Side-chain edits in a minibinder against a bacterial DUF3783 domain-containing protein

The surface that the binder covers on its target, a bacterial DUF3783 domain-containing protein, is built mainly from a central helix, a neighbouring strand and a helix near the C-terminus. It mixes nonpolar side chains, including leucine, tryptophan and methionine, with polar and charged ones.

Target sequence: MSGTTFKKVEASTRSLYGPRAMLVCGFSPADQDKLMRMTGDMGLSPLPMIFTTETDGTVCLGDLVNRPDQSGRGGDSPGLARAIVLSGITEAELHRILTAYRESGLPRPLWATLTPTSENWPLSELLAELDAERRAMENRKQP

The binder is a 73-residue minibinder that meets this surface with its strands, a helix and several loops.

Starting sequence: MVEYENVEPSQIYDYVRDVLDFYGVTKFELNLVNGIAIFRKRSERSGILYFFAVDYFEKDGKNILEVYVYRLN

Backbone model:
Amino acid sequence: MSGTTFKKVEASTRSLYGPRAMLVCGFSPADQDKLMRMTGDMGLSPLPMIFTTETDGTVCLGDLVNRPDQSGRGGDSPGLARAIVLSGITEAELHRILTAYRESGLPRPLWATLTPTSENWPLSELLAELDAERRAMENRKQP
Amino acid sequence: MVEYENVEPSQIYDYVRDVLDFYGVTKFELNLVNGIAIFRKRSERSGILYFFAVDYFEKDGKNILEVYVYRLN
């Protein structure tokens, strides 16, 4: 099949919506260290990393992604689902992060990008929506 | 993200189509470069703009297909 267009893989340097950040939820301190090593090895432009605390479930995503960079010295949120929310990165960077994450061996998280809609949602609402979407898709693929 | 194991190359399109159909996308072209394809599509059902990443690779002797979906608006 040779009629496909691959405009996206190498071309897009446009940032996605939002301030540049990686919001990290539900990762243990050990997994946070592994994630920091992964991103450090990639050679990206500086990417602020924000690690949520247990009480951040009630905080809107827009407020969370504007927090100062914690560089892995942030919160611990074991009661929240494992998730990564990406804001303000390019599509090329998104692809690179997904690829590196697969190779890292870390457990699969819920993934999202920040949107004009979701920035006003509490973190817990986003996590619930992502989990519901995952379950609905899993149910669809079962015979 | 959806993951399938033991996917032969001839099956990739059909698996990706099933995922995209869940999101209301029925027309797309798929061409993997080093096992990866990335594209945007607007849902025909909801009008939501999605970013799709398809990743096909070998792990532990198995051919793995992963499809990532991200809402952009």
């Amino acid at each position: 099949m040779s009629g496909t267009t691959f405009k996206k893989v190498e071309a897009s340097t446009r940032s996605l919506y939002g301030p540049r950040a990686m919001l990290v939820c539900g990762f243990s301190p050990a997994d946070q260290d592994k994630l920091m090593r992964m991103t450090g090895d990639m050679g990206l432009s500086p990417l602020p990393m924000i690690f949520t605390t247990e009480t951040d479930g009630t905080v809107c995503l827009g407020d969370l992604v504007n927090r100062p960079d914690q560089s892995g010295r942030g919160g611990d949120s074991p009661g929240l689902a494992r998730a990564i929310v990406l804001s303000g990165i390019t599509e090329a960077e998104l692809h690179r992060i997904l690829t590196a994450y697969r190779e890292s061996g870390l457990p699969r998280p819920l993934w999202a990008t920040l949107t004009p809609t979701s920035e006003n949602w509490p973190l817990s609402e986003l996590l619930a929506e992502l989990d519901a979407e995952r379950r609905a898709m899993e149910n669809r693929k079962q015979p | 993200m959806v993951e399938y194991e033991n996917v032969e190359p001839s099956q990739i399109y059909d698996y990706v189509r099933d995922v995209l159909d869940f999101y209301g996308v029925t027309k797309f072209e798929l061409n993997l470069v080093n096992g990866i394809a990335i594209f945007r599509k607007r849902s025909e059902r909801s009008g939501i703009l999605y970013f799709f990443a398809v990743d096909y690779f070998e792990k532990d002797g198995k051919n793995i297909l992963e499809v990532y979906v991200y809402r952009l608006n």

Each design makes one edit to the current lead, initially the starting sequence, and is compared with it. All structures and changes in binding come from computation, and none has been measured.

With R40Y, in the binder's second strand, predicted affinity falls. The original arginine forms a salt bridge with target E91 on the central helix, which a neutral tyrosine cannot do. Loss of that pairing is a likely cause, although the edited complex is too uncertain to show what the ring touches. The starting sequence remains the lead.

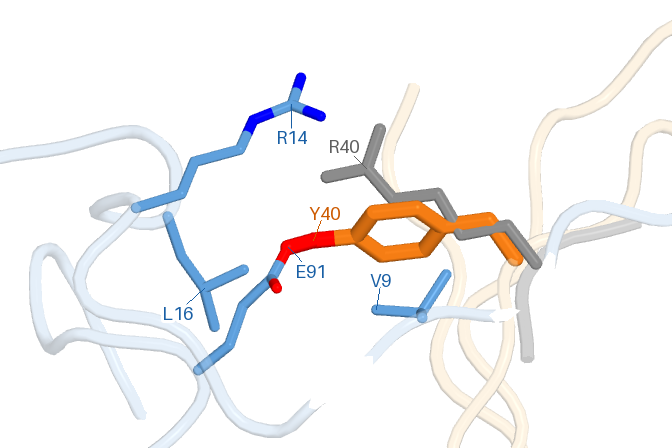
Binder edit R40Y, with the old side chain in gray, the new one in orange and target V9, R14, L16 and E91 in blue. Here and below, any dashes link polar atoms that lie close in one sampled model; only those that persist from model to model count as bonds in the text.

R40N, at the same position, is expected to hurt binding. Asparagine is polar but short and uncharged, and its placement cannot be modelled reliably. Since a large and a small neutral replacement both fare worse, the position probably benefits from a positive charge that can reach target E91.

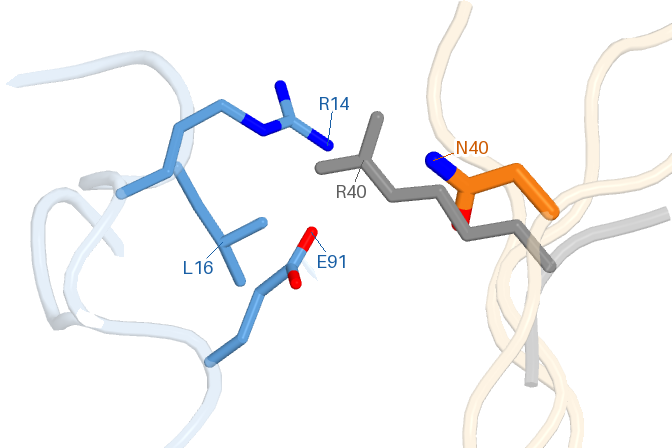
Binder edit R40N with target R14, L16 and E91.

With A53I, in the third strand, predicted affinity rises sharply. Alanine only grazes target L98, whereas isoleucine rests against L94 and H95 on the central helix. The larger, branched side chain plausibly fills space that alanine leaves empty and buries more nonpolar surface. Elsewhere, binder Y23 gains a hydrogen bond to target E133. This design becomes the current lead.

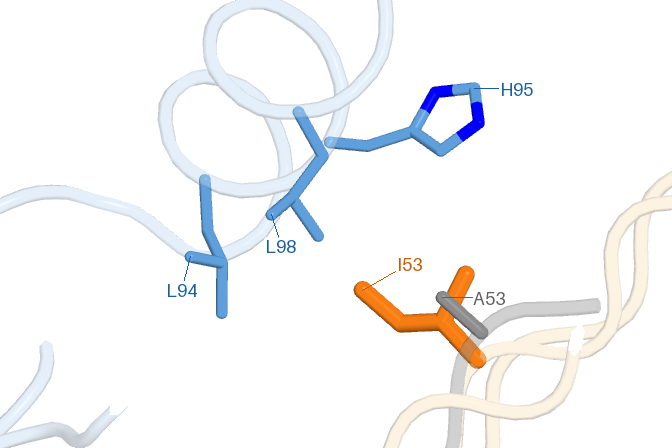
Binder edit A53I with target L94, H95 and L98.

The loop edit N31V is predicted to be harmless, leaving binding about the same. In the current lead the asparagine has no consistent partner on the target, while valine lies against target K7. That added contact seems to be worth little, and the edit is not carried forward.

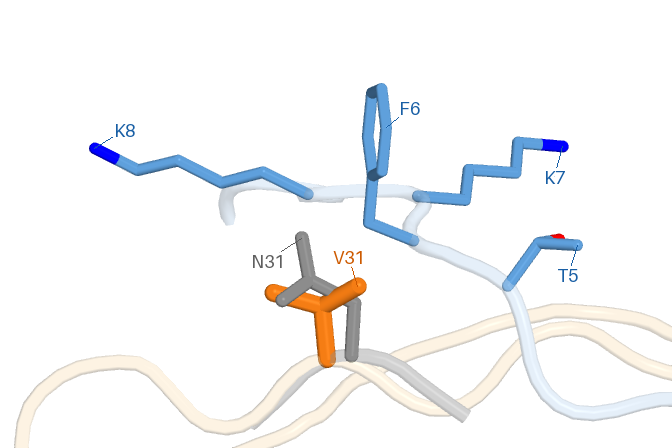
Binder edit N31V with target T5, F6, K7 and K8.

Y68D, in the fourth strand, is predicted to be very harmful. The tyrosine ring covers target L98 and W111, spanning the central helix and the neighbouring strand. No dependable arrangement emerges for the aspartate, so its contacts are unknown, but a short, charged side chain is presumably a poor match for this hydrophobic patch.

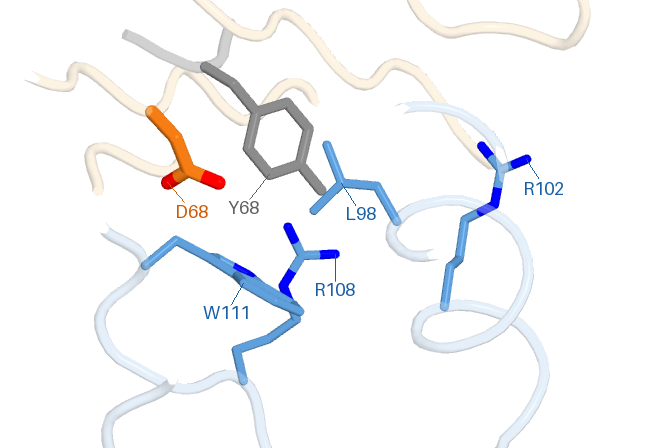
Binder edit Y68D with target L98, R102, R108 and W111.

Shortening the binder's first residue by M1A lowers predicted affinity. Methionine lies along R108 in a target loop, while alanine loses that contact and only brushes target R134 and E138. A long, flexible side chain can cover the hydrocarbon part of an arginine, and a methyl group is probably too small to do so.

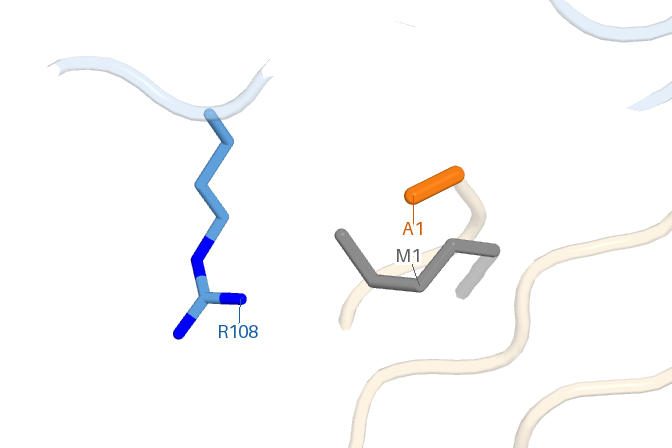
Binder edit M1A with target R108.

E66H, in the fourth strand, is expected to hurt. Glutamate forms a salt bridge with target R102 on the central helix, and histidine hardly reaches that residue. Histidine also carries no negative charge, so the lost ion pair is the simplest explanation.

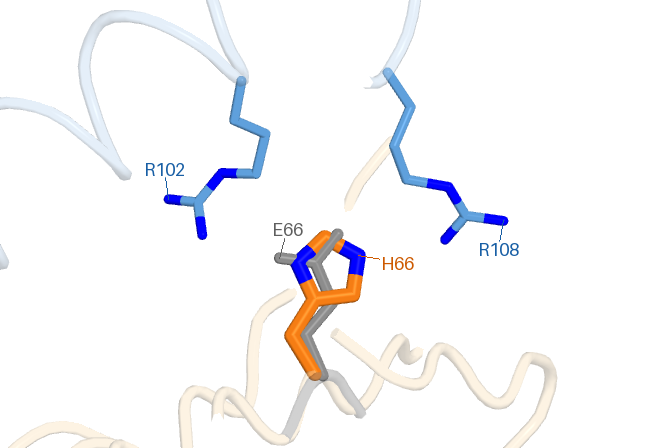
Binder edit E66H with target R102 and R108.

I36S, in the second strand, is expected to help. Isoleucine presses on target H95, whereas serine makes only glancing contact, and binder D55 now settles against the histidine. One reading is that the smaller residue leaves room for a better pairing between D55 and H95. The design becomes the current lead, carrying both A53I and I36S.

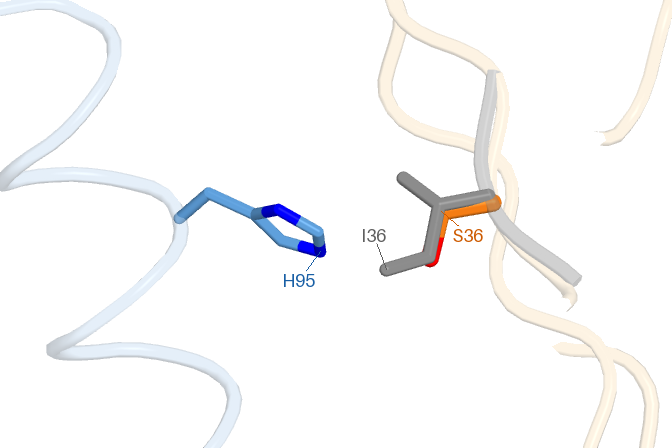
Binder edit I36S with target H95.

When S36Q lengthens the same side chain, predicted affinity falls. Unlike serine, glutamine sits against target H95 and hydrogen-bonds to it, but binder D55 loses its close fit with target H95 and R102. Isoleucine and glutamine thus both engage H95 directly and both rank below serine, which suggests that bulk at binder position 36 competes with D55.

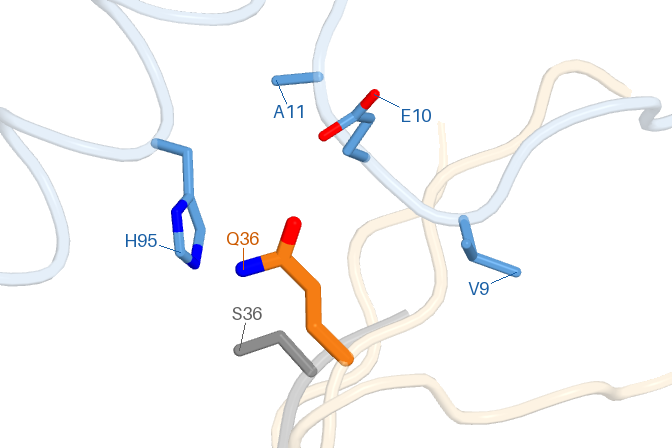
Binder edit S36Q with target V9, E10, A11 and H95.

E3D, in the first strand, leaves predicted affinity essentially unchanged. Aspartate keeps both the salt bridge with target R108 and the backbone hydrogen bond to target K141. Either acid appears to serve here despite the difference in length, and the lead retains glutamate.

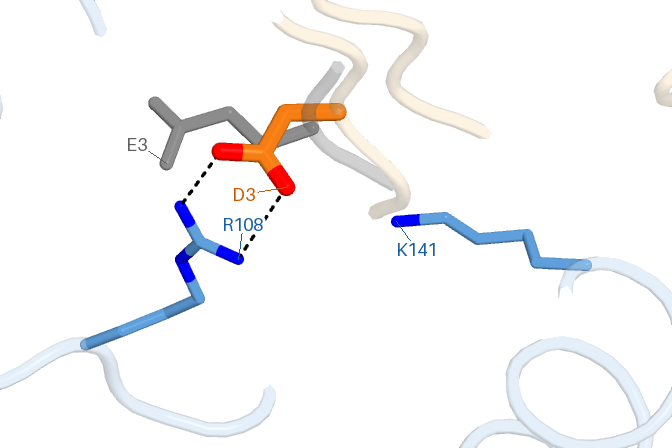
Binder edit E3D with target R108 and K141.

In the binder's helix, D18Y is expected neither to help nor to hurt. Aspartate has a salt bridge and a backbone hydrogen bond with target R140. Tyrosine keeps the backbone bond, lies along the target's tail from R140 to P143, and hydrogen-bonds to the main chain of R140 and Q142. The broader contact may simply offset the lost charge pair, particularly as chain ends are often mobile. The edit is not kept.

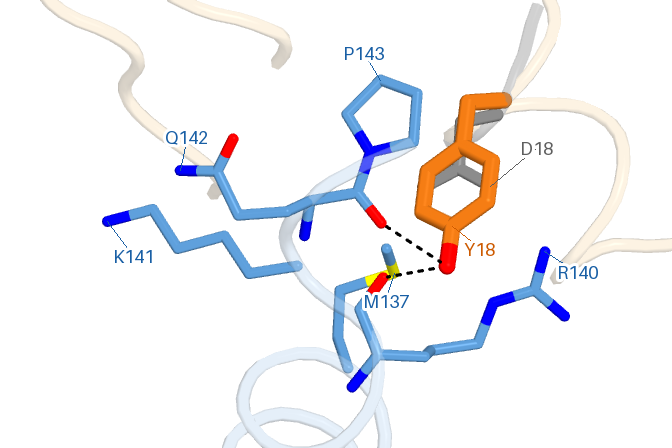
Binder edit D18Y with target M137, R140, K141, Q142 and P143.

Y68R is predicted to be harmful. Arginine still touches target L98, but it gives up the tyrosine's contact with W111 and brings a positive charge close to target R102. Binder D55 also stops resting against R102. Together with Y68D, this suggests that the site prefers an uncharged aromatic ring to a charge of either sign.

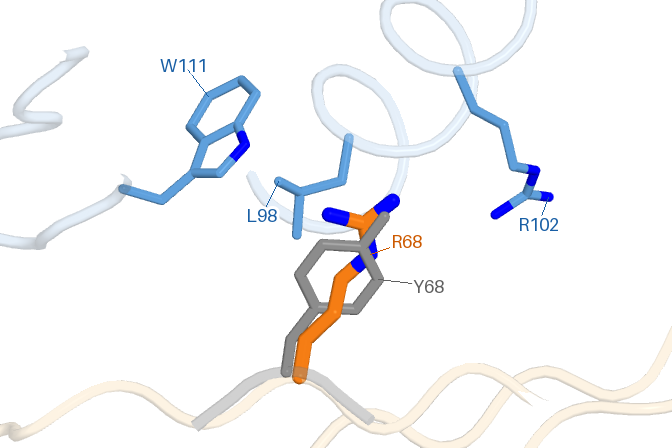
Binder edit Y68R with target L98, R102 and W111.

With F22V, in the binder's helix, predicted affinity drops. Phenylalanine spans A136, M137 and R140 on the target's C-terminal helix, while valine reaches only M137 and R140. The adjacent binder residue, Y23, also loses its hydrogen bond and close contact with target E133. The large ring may therefore both cover this helix and help to seat its neighbour.

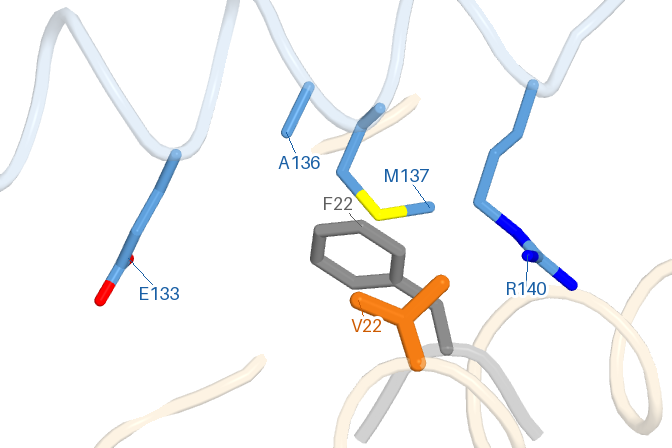
Binder edit F22V with target E133, A136, M137 and R140.

L72F, in the binder's C-terminal loop, is expected to hurt binding severely. Leucine only skims target L16, T113, T115 and P116, and phenylalanine makes firmer contact with L16. These contacts do not account for so large a loss.

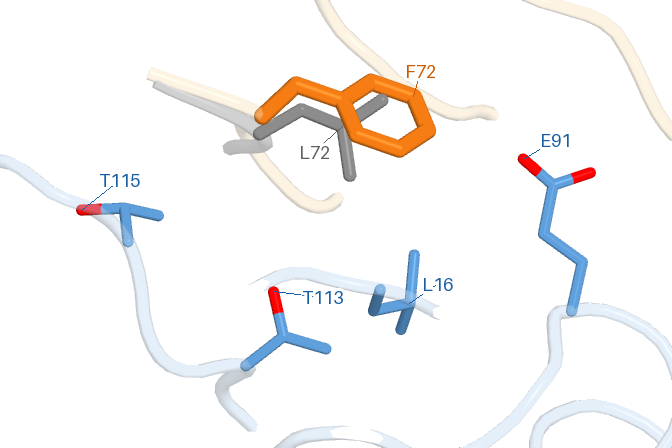
Binder edit L72F with target L16, E91, T113 and T115.

M1E is predicted to be harmful. Like methionine, glutamate lies against target R108, and it adds a salt bridge, so the contacts offer no clear reason for the result. Given that alanine also fares worse, the position may prefer a side chain that is both long and nonpolar, with binder E3 already supplying a countercharge for R108.

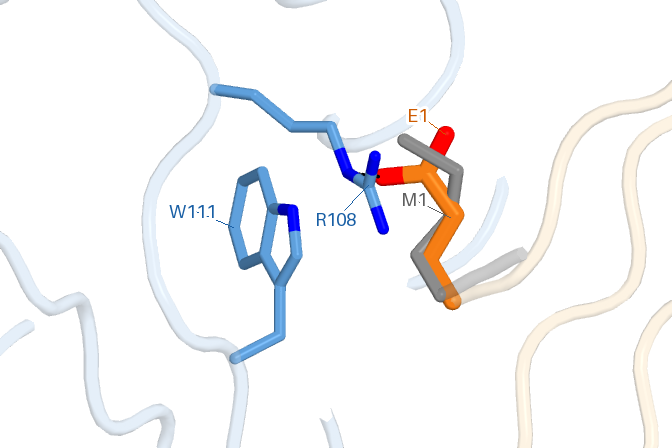
Binder edit M1E with target R108 and W111.

With D55L, in the third strand, predicted affinity falls steeply. Aspartate fits against target H95 and R102, with a hydrogen bond to the histidine and a salt bridge to the arginine. Leucine can form neither and makes only faint contact with target H95, T99 and R102. The salt bridge from binder E66 to R102 disappears as well, which suggests that D55 holds together a polar network on this side of the helix.

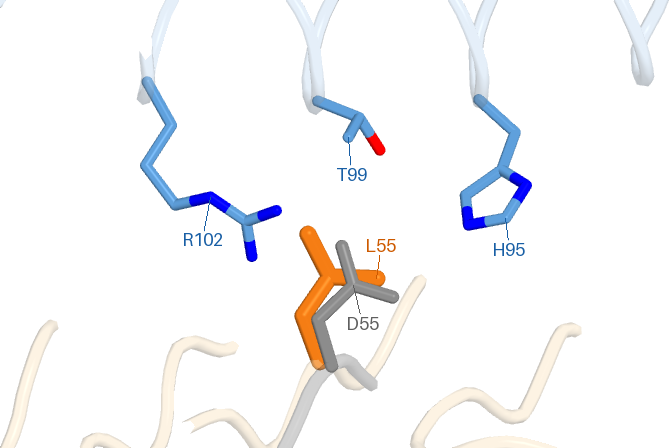
Binder edit D55L with target H95, T99 and R102.

Y70F, in the fourth strand, is predicted to be very helpful. Both rings sit against target L94, L98, W111, A112 and T113, so the contacts alone do not explain the gain. The edit removes only a hydroxyl group, which may be costly to bury in this largely nonpolar pocket without a hydrogen-bond partner. The design becomes the current lead.

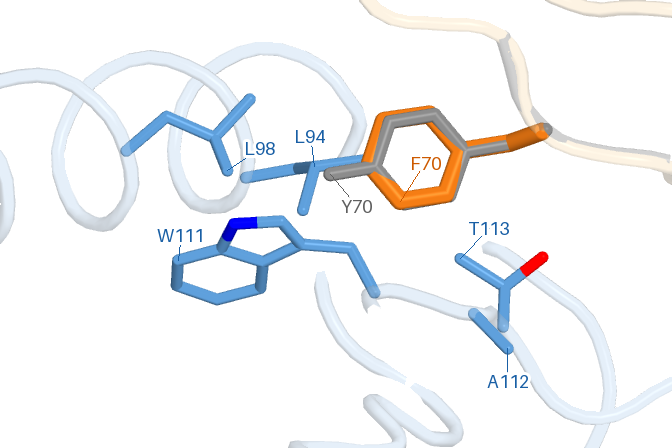
Binder edit Y70F with target L94, L98, W111, A112 and T113.

The best design of the series combines I36S, A53I and Y70F. Its predicted binding is far better than that of the starting sequence, and its interface is modelled with confidence.

Final sequence: MVEYENVEPSQIYDYVRDVLDFYGVTKFELNLVNGSAIFRKRSERSGILYFFIVDYFEKDGKNILEVYVFRLN

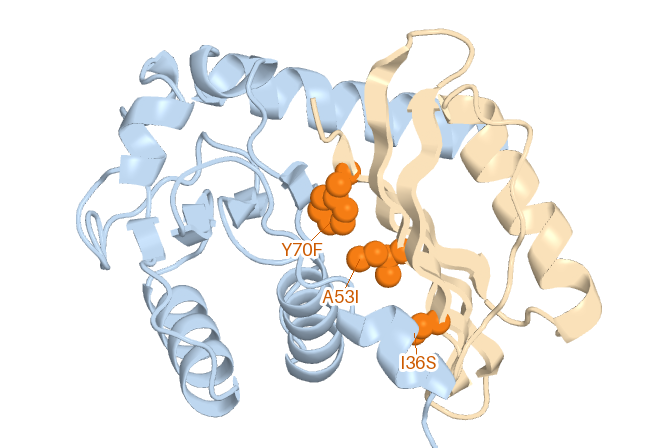
The final complex, with the target in pale blue, the binder in pale orange and the side chains changed by I36S, A53I and Y70F as orange spheres.

Against this target, the predictions favor a nonpolar core over target L94, L98 and W111. On the binder, that means isoleucine rather than alanine at position 53, an aromatic ring at 68, and phenylalanine rather than tyrosine at 70. Beyond the core, they favor a large ring at binder position 22 against the target's C-terminal helix, and methionine at position 1 along target R108.

They also favor matched charges around the core, with binder R40 facing target E91 and binder D55 and E66 facing target R102. A small residue at binder position 36 is preferred, apparently because it lets D55 engage target H95. Binder positions 3, 18 and 31 each tolerate the one substitution tried. The changes to avoid, on these predictions, are removing the charge at binder position 40, 55 or 66, introducing one at 1 or 68, shrinking 1 or 22, and adding bulk at 36 or 72.